Client: The target is a phage protein from Streptococcus, possibly a single domain of it. The site is its N-terminal loop and the neighbouring strands, and my binder is an antibody Fv.

Target sequence: MRFADRVDLVAVTKERYDPDLGEYVGKDEQSLRVPAYVMDMSLDRQKLVYGEFKKDTKTVFLKRKPSFVFSKILYKGKPYKVTAEKQSDTVFYLEGDDSLG

Starting design: VH: DVQLQESGPSLVKPSQTLSLTCSVTGDVDDDGFWSWIRKFPGNRLEYMGFVFSDDFYEYNPSLKSRISITRDTSKNQYYLDLNSVTTEDTATYYCANDDFDYWGQGTLVTVSA VL: DIVLTQSPATLSVTPGNSVSLSCRASQSVDTKLHWYQQKSHESPRLLIKYASERVSGIPSRFSGSGSGTDFTLSINSVETEDFGMYFCQQESEWPFTFGGGTKLEIK

The predicted pose of the binder on its target:
């Protein structure tokens, strides 16, 4: 298993409407592209993590603890939600995110 | 340069626990993958499981709850325990680390009454 | 589990000739497919990783190709030290699995 994959760790700041400017402000995306190993999540792991079988789930292994808190990961251009419950500082569970489009 | 060496008993009786040690020497990544693979008579290979870091593991469902893989980073060793063995567990056992660029020499374990 | 089917099971070849070994996956493994050589009384030796990336120190007569479900290991001008077992292995989905192997032997 090599860290030959690349993922983008993304932190998104919520935007808000500023009535004084008449426009949305405060939206910011910070991203960091890091080495990773990405594999499909096993069926047993899916039941353990989600309590059910889900389409397009991944386990992501990072070489190092990330330097910032992130809410989603991009892998091969596709957005994934990160499961909120921590598994570890370097292992993350991903679910494909149809709502992020 | 990294070298791996398996050690443990070559003969185990049915129903006992098979315990093997993988000793690692050389320049080792702190957060690598630590794996056990076995080769049965007849050239069939089985990926038994791995541990990543101190707290993530995957075990082959064919081994169910019989397997445990642990590591001691202070000794540069990791361990395989396989409970309740039968003659079907007779195989050559290999330890491996990262991308399988590094394999141990393998150790034959025979399970026999 | 992803089943890897290797063919042929045995391949007899005269040294100097070229051969191709097949590995077919029961579902897509993308490019997360590796090739190993194992000679008698030796540990497996990684030849090709990620379908086509030759490992440092592996002779250039070895090459790999394919993606998805169909993969090929090619050996141009087989040498006597190439005889032995060849296995493919996937790392796309747990549990990781190996093919049944192809035995390369002298004709």
């Amino acid at each position: 298993m090599r860290f030959a994959d690349r993922v983008d760790l993304v932190a998104v700041t919520k935007e808000r409407y500023d009535p004084d400017l008449g426009e949305y402000v405060g939206k910011d995306e910070q991203s960091l592209r890091v080495p990773a190993y990405v594999m499909d999540m096993s069926l047993d792991r899916q039941k353990l993590v989600y309590g059910e079988f889900k389409k397009d789930t991944k386990t992501v292994f990072l070489k190092r603890k990330p330097s910032f808190v992130f809410s989603k990961i991009l892998y091969k251009g596709k957005p994934y939600k990160v499961t909120a419950e921590k598994q570890s500082d370097t292992v993350f569970y991903l679910e494909g995110d149809d709502s992020l489009g | 340069d990294v070298q791996l060496q398996e050690s443990g008993p070559s003969l185990v009786k049915p129903s006992q626990t098979l315990s093997l040690t993988c000793s690692v020497t050389g320049d080792v990544d702190d957060d690598g993958f630590w794996s056990w693979i076995r080769k049965f008579p007849g050239n069939r290979l089985e990926y038994m499981g791995f541990v990543f870091s101190d707290d993530f593991y995957e075990y082959n469902p064919s081994l169910k709850s019989r397997i445990s893989i642990t590591r001691d980073t202070s000794k540069n060793q990791y361990y395989l325990d396989l409970n309740s063995v039968t003659t079907e567990d007779t195989a050559t056992y290999y330890c491996a680390n990262d991308d399988f660029d590094y394999w141990g020499q393998g150790t034959l374990v025979t399970v026999s009454a | 589990d992803i089943v890897l089917t290797q063919s042929p099971a045995t391949l007899s070849v005269t040294p100097g000739n070229s051969v191709s070994l097949s590995c077919r996956a029961s579902q897509s493994v993308d490019t997360k497919l590796h090739w190993y050589q194992q000679k008698s009384h030796e540990s497996p030796r990684l030849l090709i990783k990620y379908a086509s990336e030759r490992v440092s120190g592996i002779p250039s007569r070895f090459s790999g190709s394919g993606s998805g479900t169909d993969f090929t290991l090619s050996i141009n001008s087989v040498e006597t030290e190439d005889f032995g077992m060849y296995f493919c292995q996937q790392e796309s989905e747990w549990p990781f699995t190996f093919g049944g192997g192809t035995k390369l032997e002298i004709k």

How does it sit?

Consultant: All structures here are computed, as is every verdict on whether binding rises, falls or holds; nothing is measured. Numbering is sequential along each chain, with binder residues marked VH or VL and unmarked residues belonging to the target. VH Phe33, VH Phe50, VH Phe52 and VH Phe56 surround target Phe61, while VL lies along the N-terminus and near Tyr37 to Ser42.

Client: What happens with VH p.Phe56Leu, VL p.Tyr50Phe and VL p.Glu93Asp?

Consultant: This variant is predicted to bind more weakly. VH Phe56, in CDR-H2, spreads over Arg45, Thr59, Phe61, Gln87, Val91 and Tyr93; leucine reaches only Phe61 and Val91. Both VL substitutions keep their contacts, although VL Glu91 loses Met1. The smaller footprint is a plausible cause.

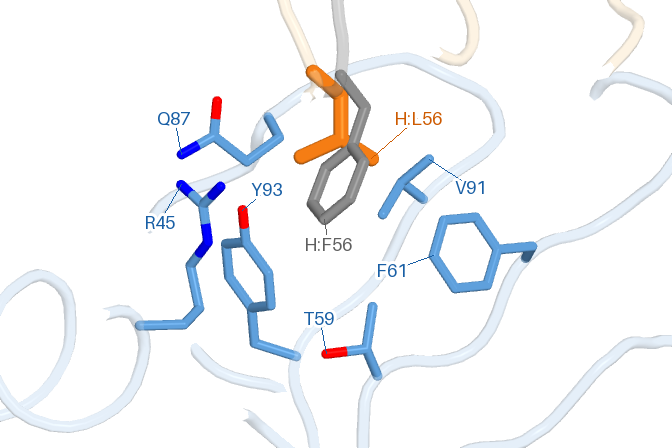
VH p.Phe56Leu near target Phe61, Val91 and Tyr93, with the old side chain gray, the new one orange and target residues blue. The close-ups each come from a single predicted structure, whose polar contacts are dashed; the discussion ignores those that don't recur across predictions.

Client: And VH p.Phe56Asp, VH p.Asp99Pro, VL p.Tyr50Ser and VL p.Glu91Asp?

Consultant: Computed binding goes down. VH Asp56 forms a salt bridge with Lys86 but gives up most of the ring's packing. VH Pro99 meets Arg2, while VL Ser50 loses it and the shorter VL Asp91 loses Met1. The new charge pair apparently cannot offset these losses.

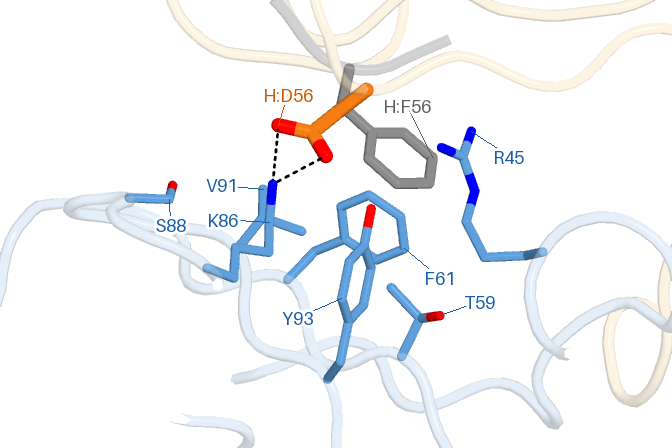
VH p.Phe56Asp with target Phe61, Lys86 and Val91.

Client: What about VH p.Asp29Glu, VH p.Asp31Glu, VL p.His34Tyr and VL p.Phe96Pro?

Consultant: The set is predicted to bind better and becomes the working design. In CDR-L1, VL Tyr34 reaches Arg2, where histidine had no steady contact. In CDR-H1, the longer VH Glu31 rests against Thr90, while VH Glu29 stays clear of the target. VL Pro96 keeps Met1 but lets go of Met39. The added reach may help, though no substitution is tested alone.

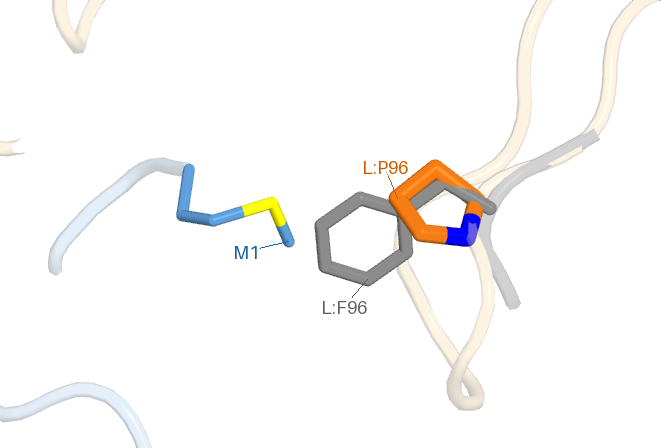
VL p.Phe96Pro beside target Met1, with the old binder laid onto the new pose.

Client: From there, VH p.Phe50Trp, VH p.Asp99Ala and VL p.Tyr34Arg?

Consultant: Predicted binding is much weaker, and the complex is too uncertain to show new contacts. Beforehand, VH Phe50 touches Met1 and Phe61, VH Asp99 makes a backbone hydrogen bond to Arg2, and VL Tyr34 lies against Arg2. An arginine there could repel the target's own.

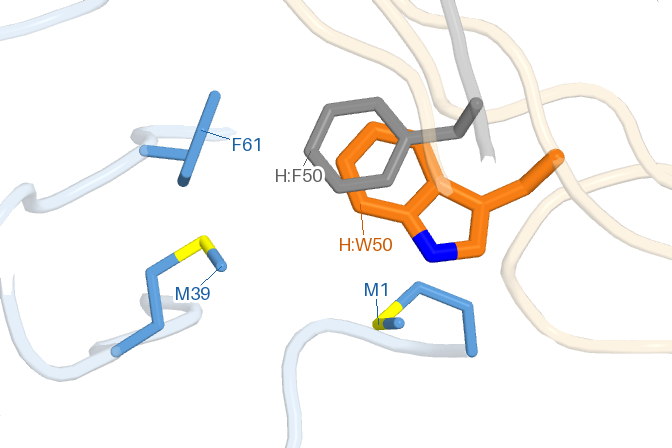
VH p.Phe50Trp with target Met1, Met39 and Phe61.

Client: Suppose VH p.Phe50Trp comes with VH p.Phe52Tyr and VH p.Asp98Leu?

Consultant: This combination is predicted to bind more tightly and is carried forward. VH Trp50 keeps Met1 and Phe61, so tryptophan can fit here. VH Tyr52 still covers Phe61 and Val91 and adds hydrogen bonds to Thr90 and the Leu62 backbone, as its hydroxyl allows. In CDR-H3, VH Leu98 trades a backbone bond with Met1 for one to Arg2, and leans on that residue. VH Asp30 also gains a salt bridge with Arg64.

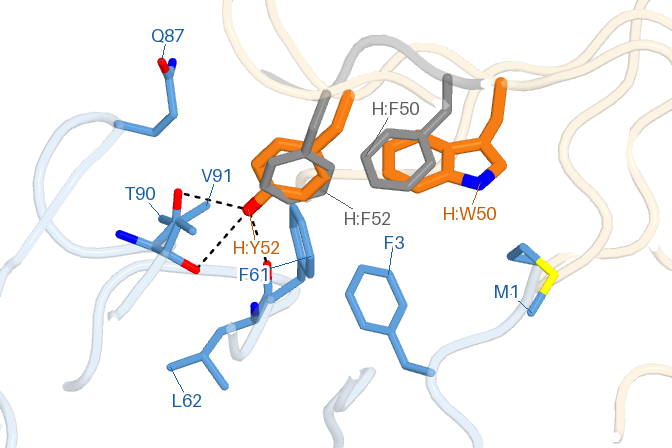
VH p.Phe52Tyr and VH p.Phe50Trp among target Met1, Phe61, Leu62 and Thr90.

Client: How do VH p.Val28Thr, VH p.Gly32Asp and VL p.Ser92Lys fare?

Consultant: They are predicted to be very damaging, with no reliable placement of the binder. VH Gly32 only grazes Phe3, and the other positions have no steady contact, so the contacts explain little. A carboxylate beside that hydrophobic ring might be unwelcome.

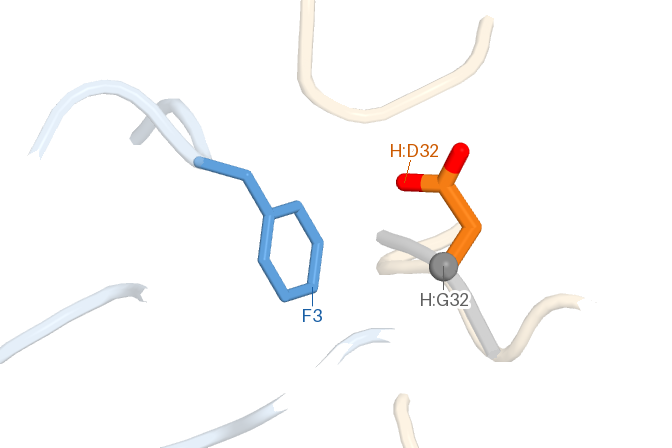
VH p.Gly32Asp near target Phe3.

Client: And VH p.Tyr52Val, VH p.Phe56Val and VL p.Tyr34Gln?

Consultant: Computed binding falls sharply, and the pose is uncertain. The substitutions remove both CDR-H2 rings covering Phe61 and Val91, along with the VL ring against Arg2. Valine is probably too short to replace that packing, and it has no hydroxyl to bond with Thr90.

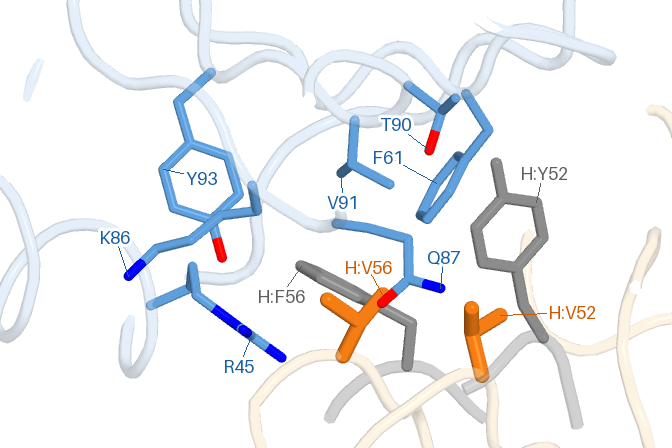
VH p.Phe56Val and VH p.Tyr52Val with target Phe61, Thr90, Val91 and Tyr93.

Client: What of VH p.Asp30Asn, VH p.Trp50Gly, VH p.Phe56Ile and VL p.Tyr34Arg?

Consultant: The variant is predicted to bind far worse, again without a trustworthy structure. Glycine removes the side chain covering Met1 and Phe61, isoleucine replaces another ring on Phe61, and asparagine lacks the charge that pairs with Arg64. Arginine also returns to the position beside Arg2. Any of these could contribute.

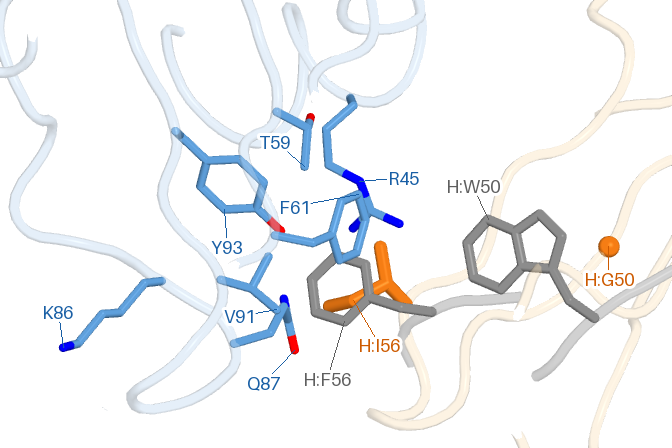
VH p.Phe56Ile and VH p.Trp50Gly with target Phe61, Val91 and Tyr93.

Client: What about VH p.Val28Thr with VH p.Ser53Gly and VH p.Phe100Asp?

Consultant: Predicted binding is stronger, making this the working design. VH Phe100 only brushes Lys63, whereas aspartate forms a salt bridge with it, a likely source of the gain. VH Gly53 gives up serine's hydrogen bond to Gln87, but VH Asp54 gains a backbone bond to that residue. VH Thr28 has no steady contact.

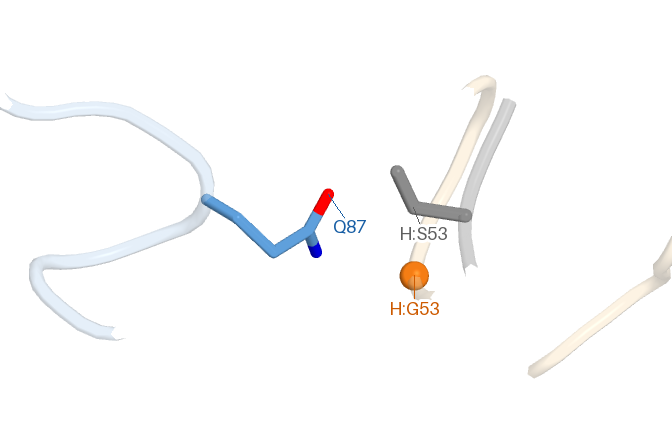
VH p.Ser53Gly beside target Gln87.

Client: And VH p.Asp30Gly, VH p.Gly32Ala, VH p.Phe33Tyr and VH p.Phe56Gly?

Consultant: Computed binding drops steeply. VH Gly30 loses Lys63 and Arg64, VH Ala32 has no steady contact, and VH Gly56 abandons Phe61, Lys86, Val91 and Tyr93. VH Tyr33 hydrogen-bonds to Leu62 and Thr90 but leaves Met1 and Tyr37. Those bonds seem poor compensation for so much lost packing.

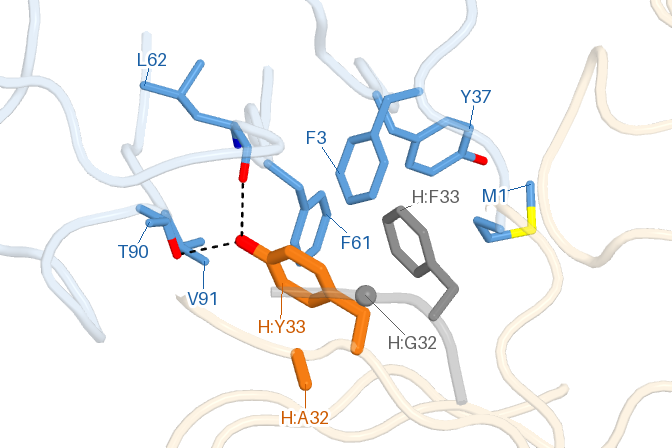
VH p.Phe33Tyr and VH p.Gly32Ala with target Met1, Phe3, Tyr37 and Phe61.

Client: How about VH p.Phe33Arg, VH p.Trp50Pro, VH p.Asp99Leu and VL p.Trp94Tyr?

Consultant: Together they are predicted to bind much more weakly, and no dependable pose emerges. In the working design, VH Phe33, VH Trp50 and VL Trp94 all touch Met1, while VH Asp99 bonds to the Phe3 backbone and pairs with Lys63. The set probably disrupts both the hydrophobic cluster and its charged edge.

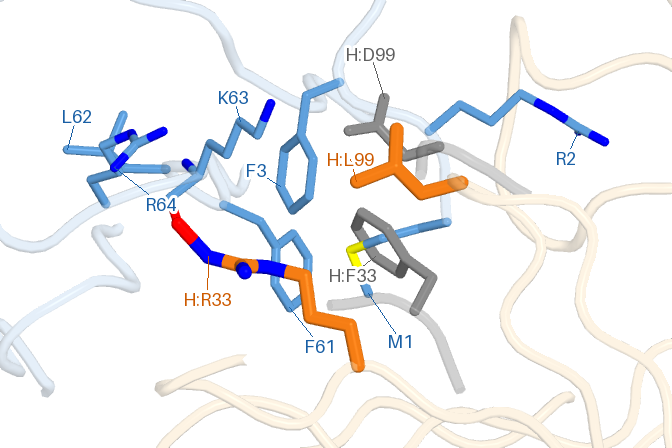
VH p.Phe33Arg and VH p.Asp99Leu with target Met1, Arg2, Phe3 and Lys63.

Client: What do VH p.Glu31Leu, VH p.Gly53Gln and VL p.Tyr34Trp do?

Consultant: They are predicted to be damaging. VH Leu31 keeps Thr90 but loses Lys63, including a backbone hydrogen bond. VH Gln53 merely skims Ser88 and Thr90, and the bonds from VH Asp54 to Gln87 and from VH Tyr52 to the Thr90 backbone disappear. VL Trp34 adds Ala4 to its Arg2 contact, apparently too little to compensate.

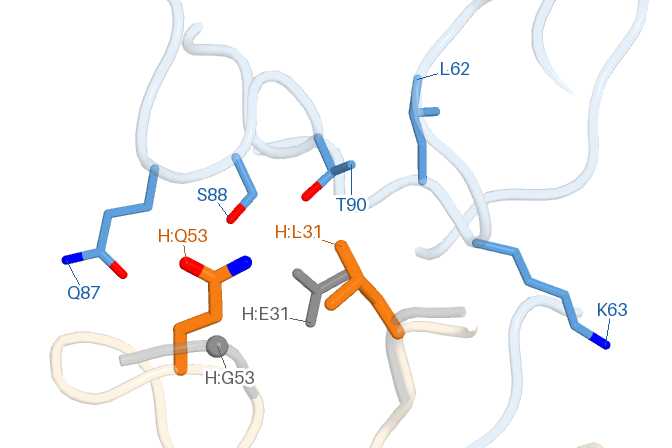
VH p.Glu31Leu and VH p.Gly53Gln with target Lys63, Gln87, Ser88 and Thr90.

Client: And VH p.Asp30Gln, VH p.Tyr52Leu, VH p.Leu98Gln and VL p.Glu91Tyr?

Consultant: Predicted binding is far weaker. VH Leu52 keeps Phe61 but loses Phe3, Val91 and the hydrogen bonds to Leu62 and Thr90. In CDR-L3, VL Tyr91 still touches Met1 and Arg2 but cannot keep glutamate's salt bridge with Arg2. VH Gln30 loses the bridge to Arg64, and VH Gln98 swaps packing against Arg2 for a backbone bond. The loss of polar anchors may matter most.

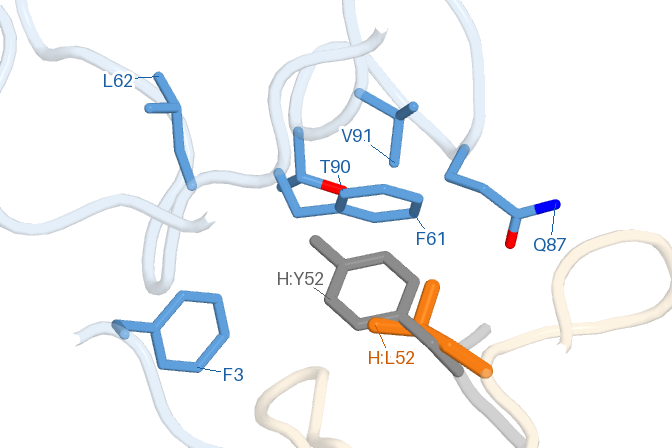
VH p.Tyr52Leu with target Phe3, Phe61, Leu62 and Thr90.

Client: What happens with VH p.Asp30Thr, VH p.Gly32Thr and VH p.Phe56Trp?

Consultant: These are predicted to be tolerated, with binding about level, so the working design stays. VH Trp56 retains Phe61 and Val91 and hydrogen-bonds to Tyr93. VH Thr32 grazes Phe3 as glycine did. VH Thr30 loses the Arg64 bridge and VH Glu31 loses Lys63 and Thr90, while VH Glu58 gains Tyr37 and Met39. Those CDR-H1 contacts therefore seem replaceable.

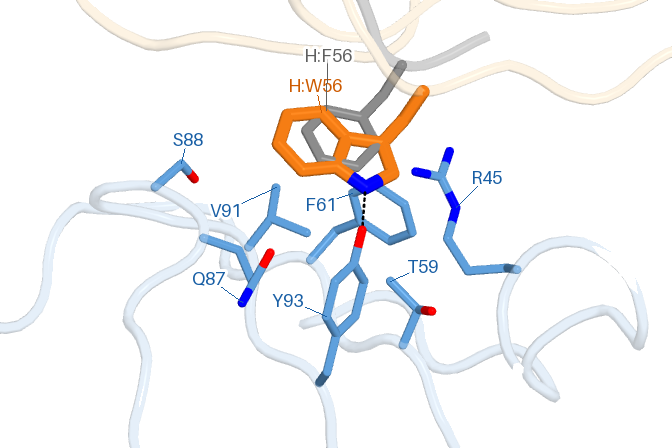
VH p.Phe56Trp with target Phe61, Gln87, Val91 and Tyr93.

Client: And VH p.Phe33Arg, VH p.Phe56Tyr and VH p.Leu98Tyr?

Consultant: Computed binding goes down a long way. VH Arg33 keeps Met1 but loses Phe3, Tyr37 and Phe61, and brings positive charge close to Arg2. VH Tyr56 still covers Phe61, Val91 and Tyr93, and VH Tyr98 stays against Arg2, which makes the arginine the likeliest cause.

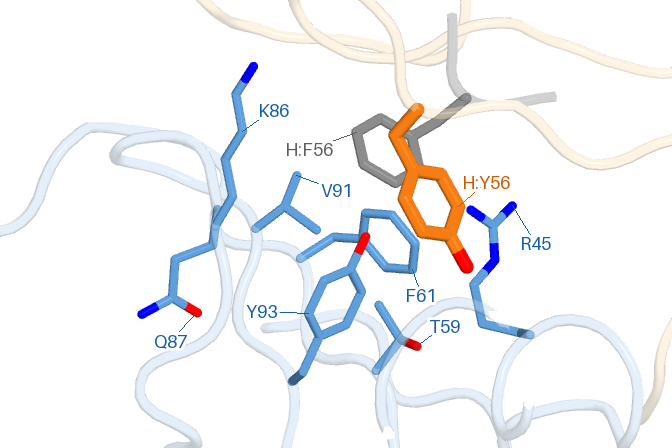
VH p.Phe56Tyr with target Arg45, Phe61, Val91 and Tyr93.

Client: What about VH p.Asp30Leu, VH p.Glu31Met, VH p.Phe33Arg and VH p.Gly53Arg?

Consultant: This set is predicted to bind much worse. VH Leu30 and VH Met31 lose Lys63, and the Arg64 bridge goes too. VH Arg33 touches Arg2 and Tyr37 but leaves Met1, Phe3 and Phe61. VH Arg53 hydrogen-bonds to Ser88, while VH Asp54 loses Gln87. Exchanging acids and a ring for greasy or basic side chains probably suits this site poorly.

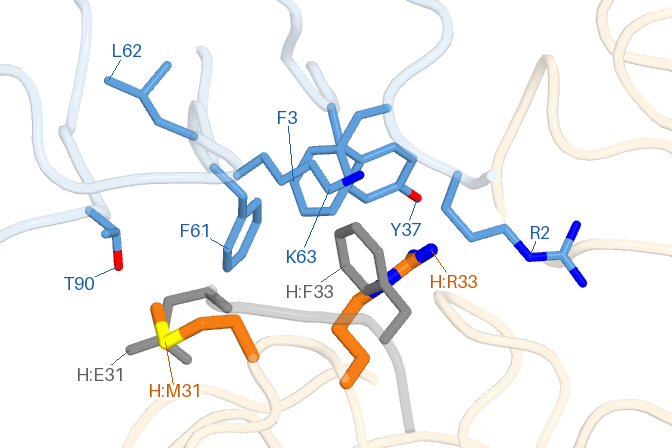
VH p.Phe33Arg and VH p.Glu31Met with target Arg2, Phe3, Tyr37 and Lys63.

Client: Which design comes out best overall?

Consultant: The working design, which is predicted to bind far better than the start, with a confidently modelled interface. It carries VH Thr28, Glu29, Glu31, Trp50, Tyr52, Gly53, Leu98 and Asp100, plus VL Tyr34 and Pro96.

Final design: VH: DVQLQESGPSLVKPSQTLSLTCSVTGDTEDEGFWSWIRKFPGNRLEYMGWVYGDDFYEYNPSLKSRISITRDTSKNQYYLDLNSVTTEDTATYYCANLDDDYWGQGTLVTVSA VL: DIVLTQSPATLSVTPGNSVSLSCRASQSVDTKLYWYQQKSHESPRLLIKYASERVSGIPSRFSGSGSGTDFTLSINSVETEDFGMYFCQQESEWPPTFGGGTKLEIK

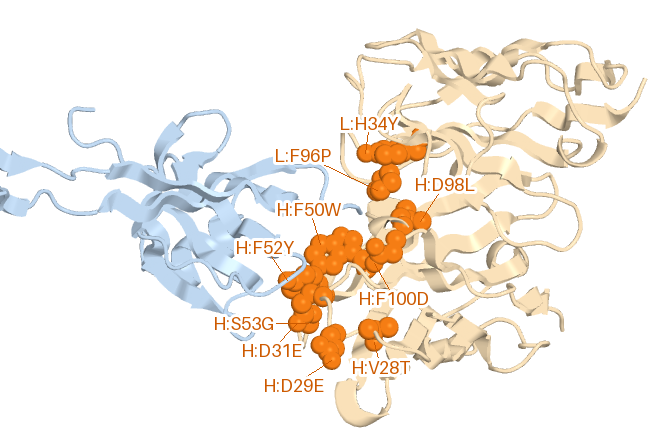
The whole final complex, with the target pale blue, the binder pale orange and side chains that differ from the start as orange spheres.

Client: So what does this target want from a binder?

Consultant: The predictions favor an aromatic centre with acidic edges, though substitutions came in groups and individual roles are inferred. VH Phe33, VH Trp50, VH Tyr52 and a large ring at VH 56, phenylalanine or tryptophan, cover Met1, Phe3, Phe61 and Val91, with VH Tyr52 also bonding to Leu62 and Thr90. Target Arg2 is best met by VL Glu91, with VL Tyr34 and VH Leu98 alongside. Lys63 pairs with VH Asp99 and VH Asp100, while the VH Asp30 bridge to Arg64 looks less essential.

The predictions disfavor small or aliphatic replacements for the central rings, bulky side chains at VH 53, loss of the acids at VH 99 and VL 91, and arginine at VH 33 or VL 34, close to the target's own Arg2.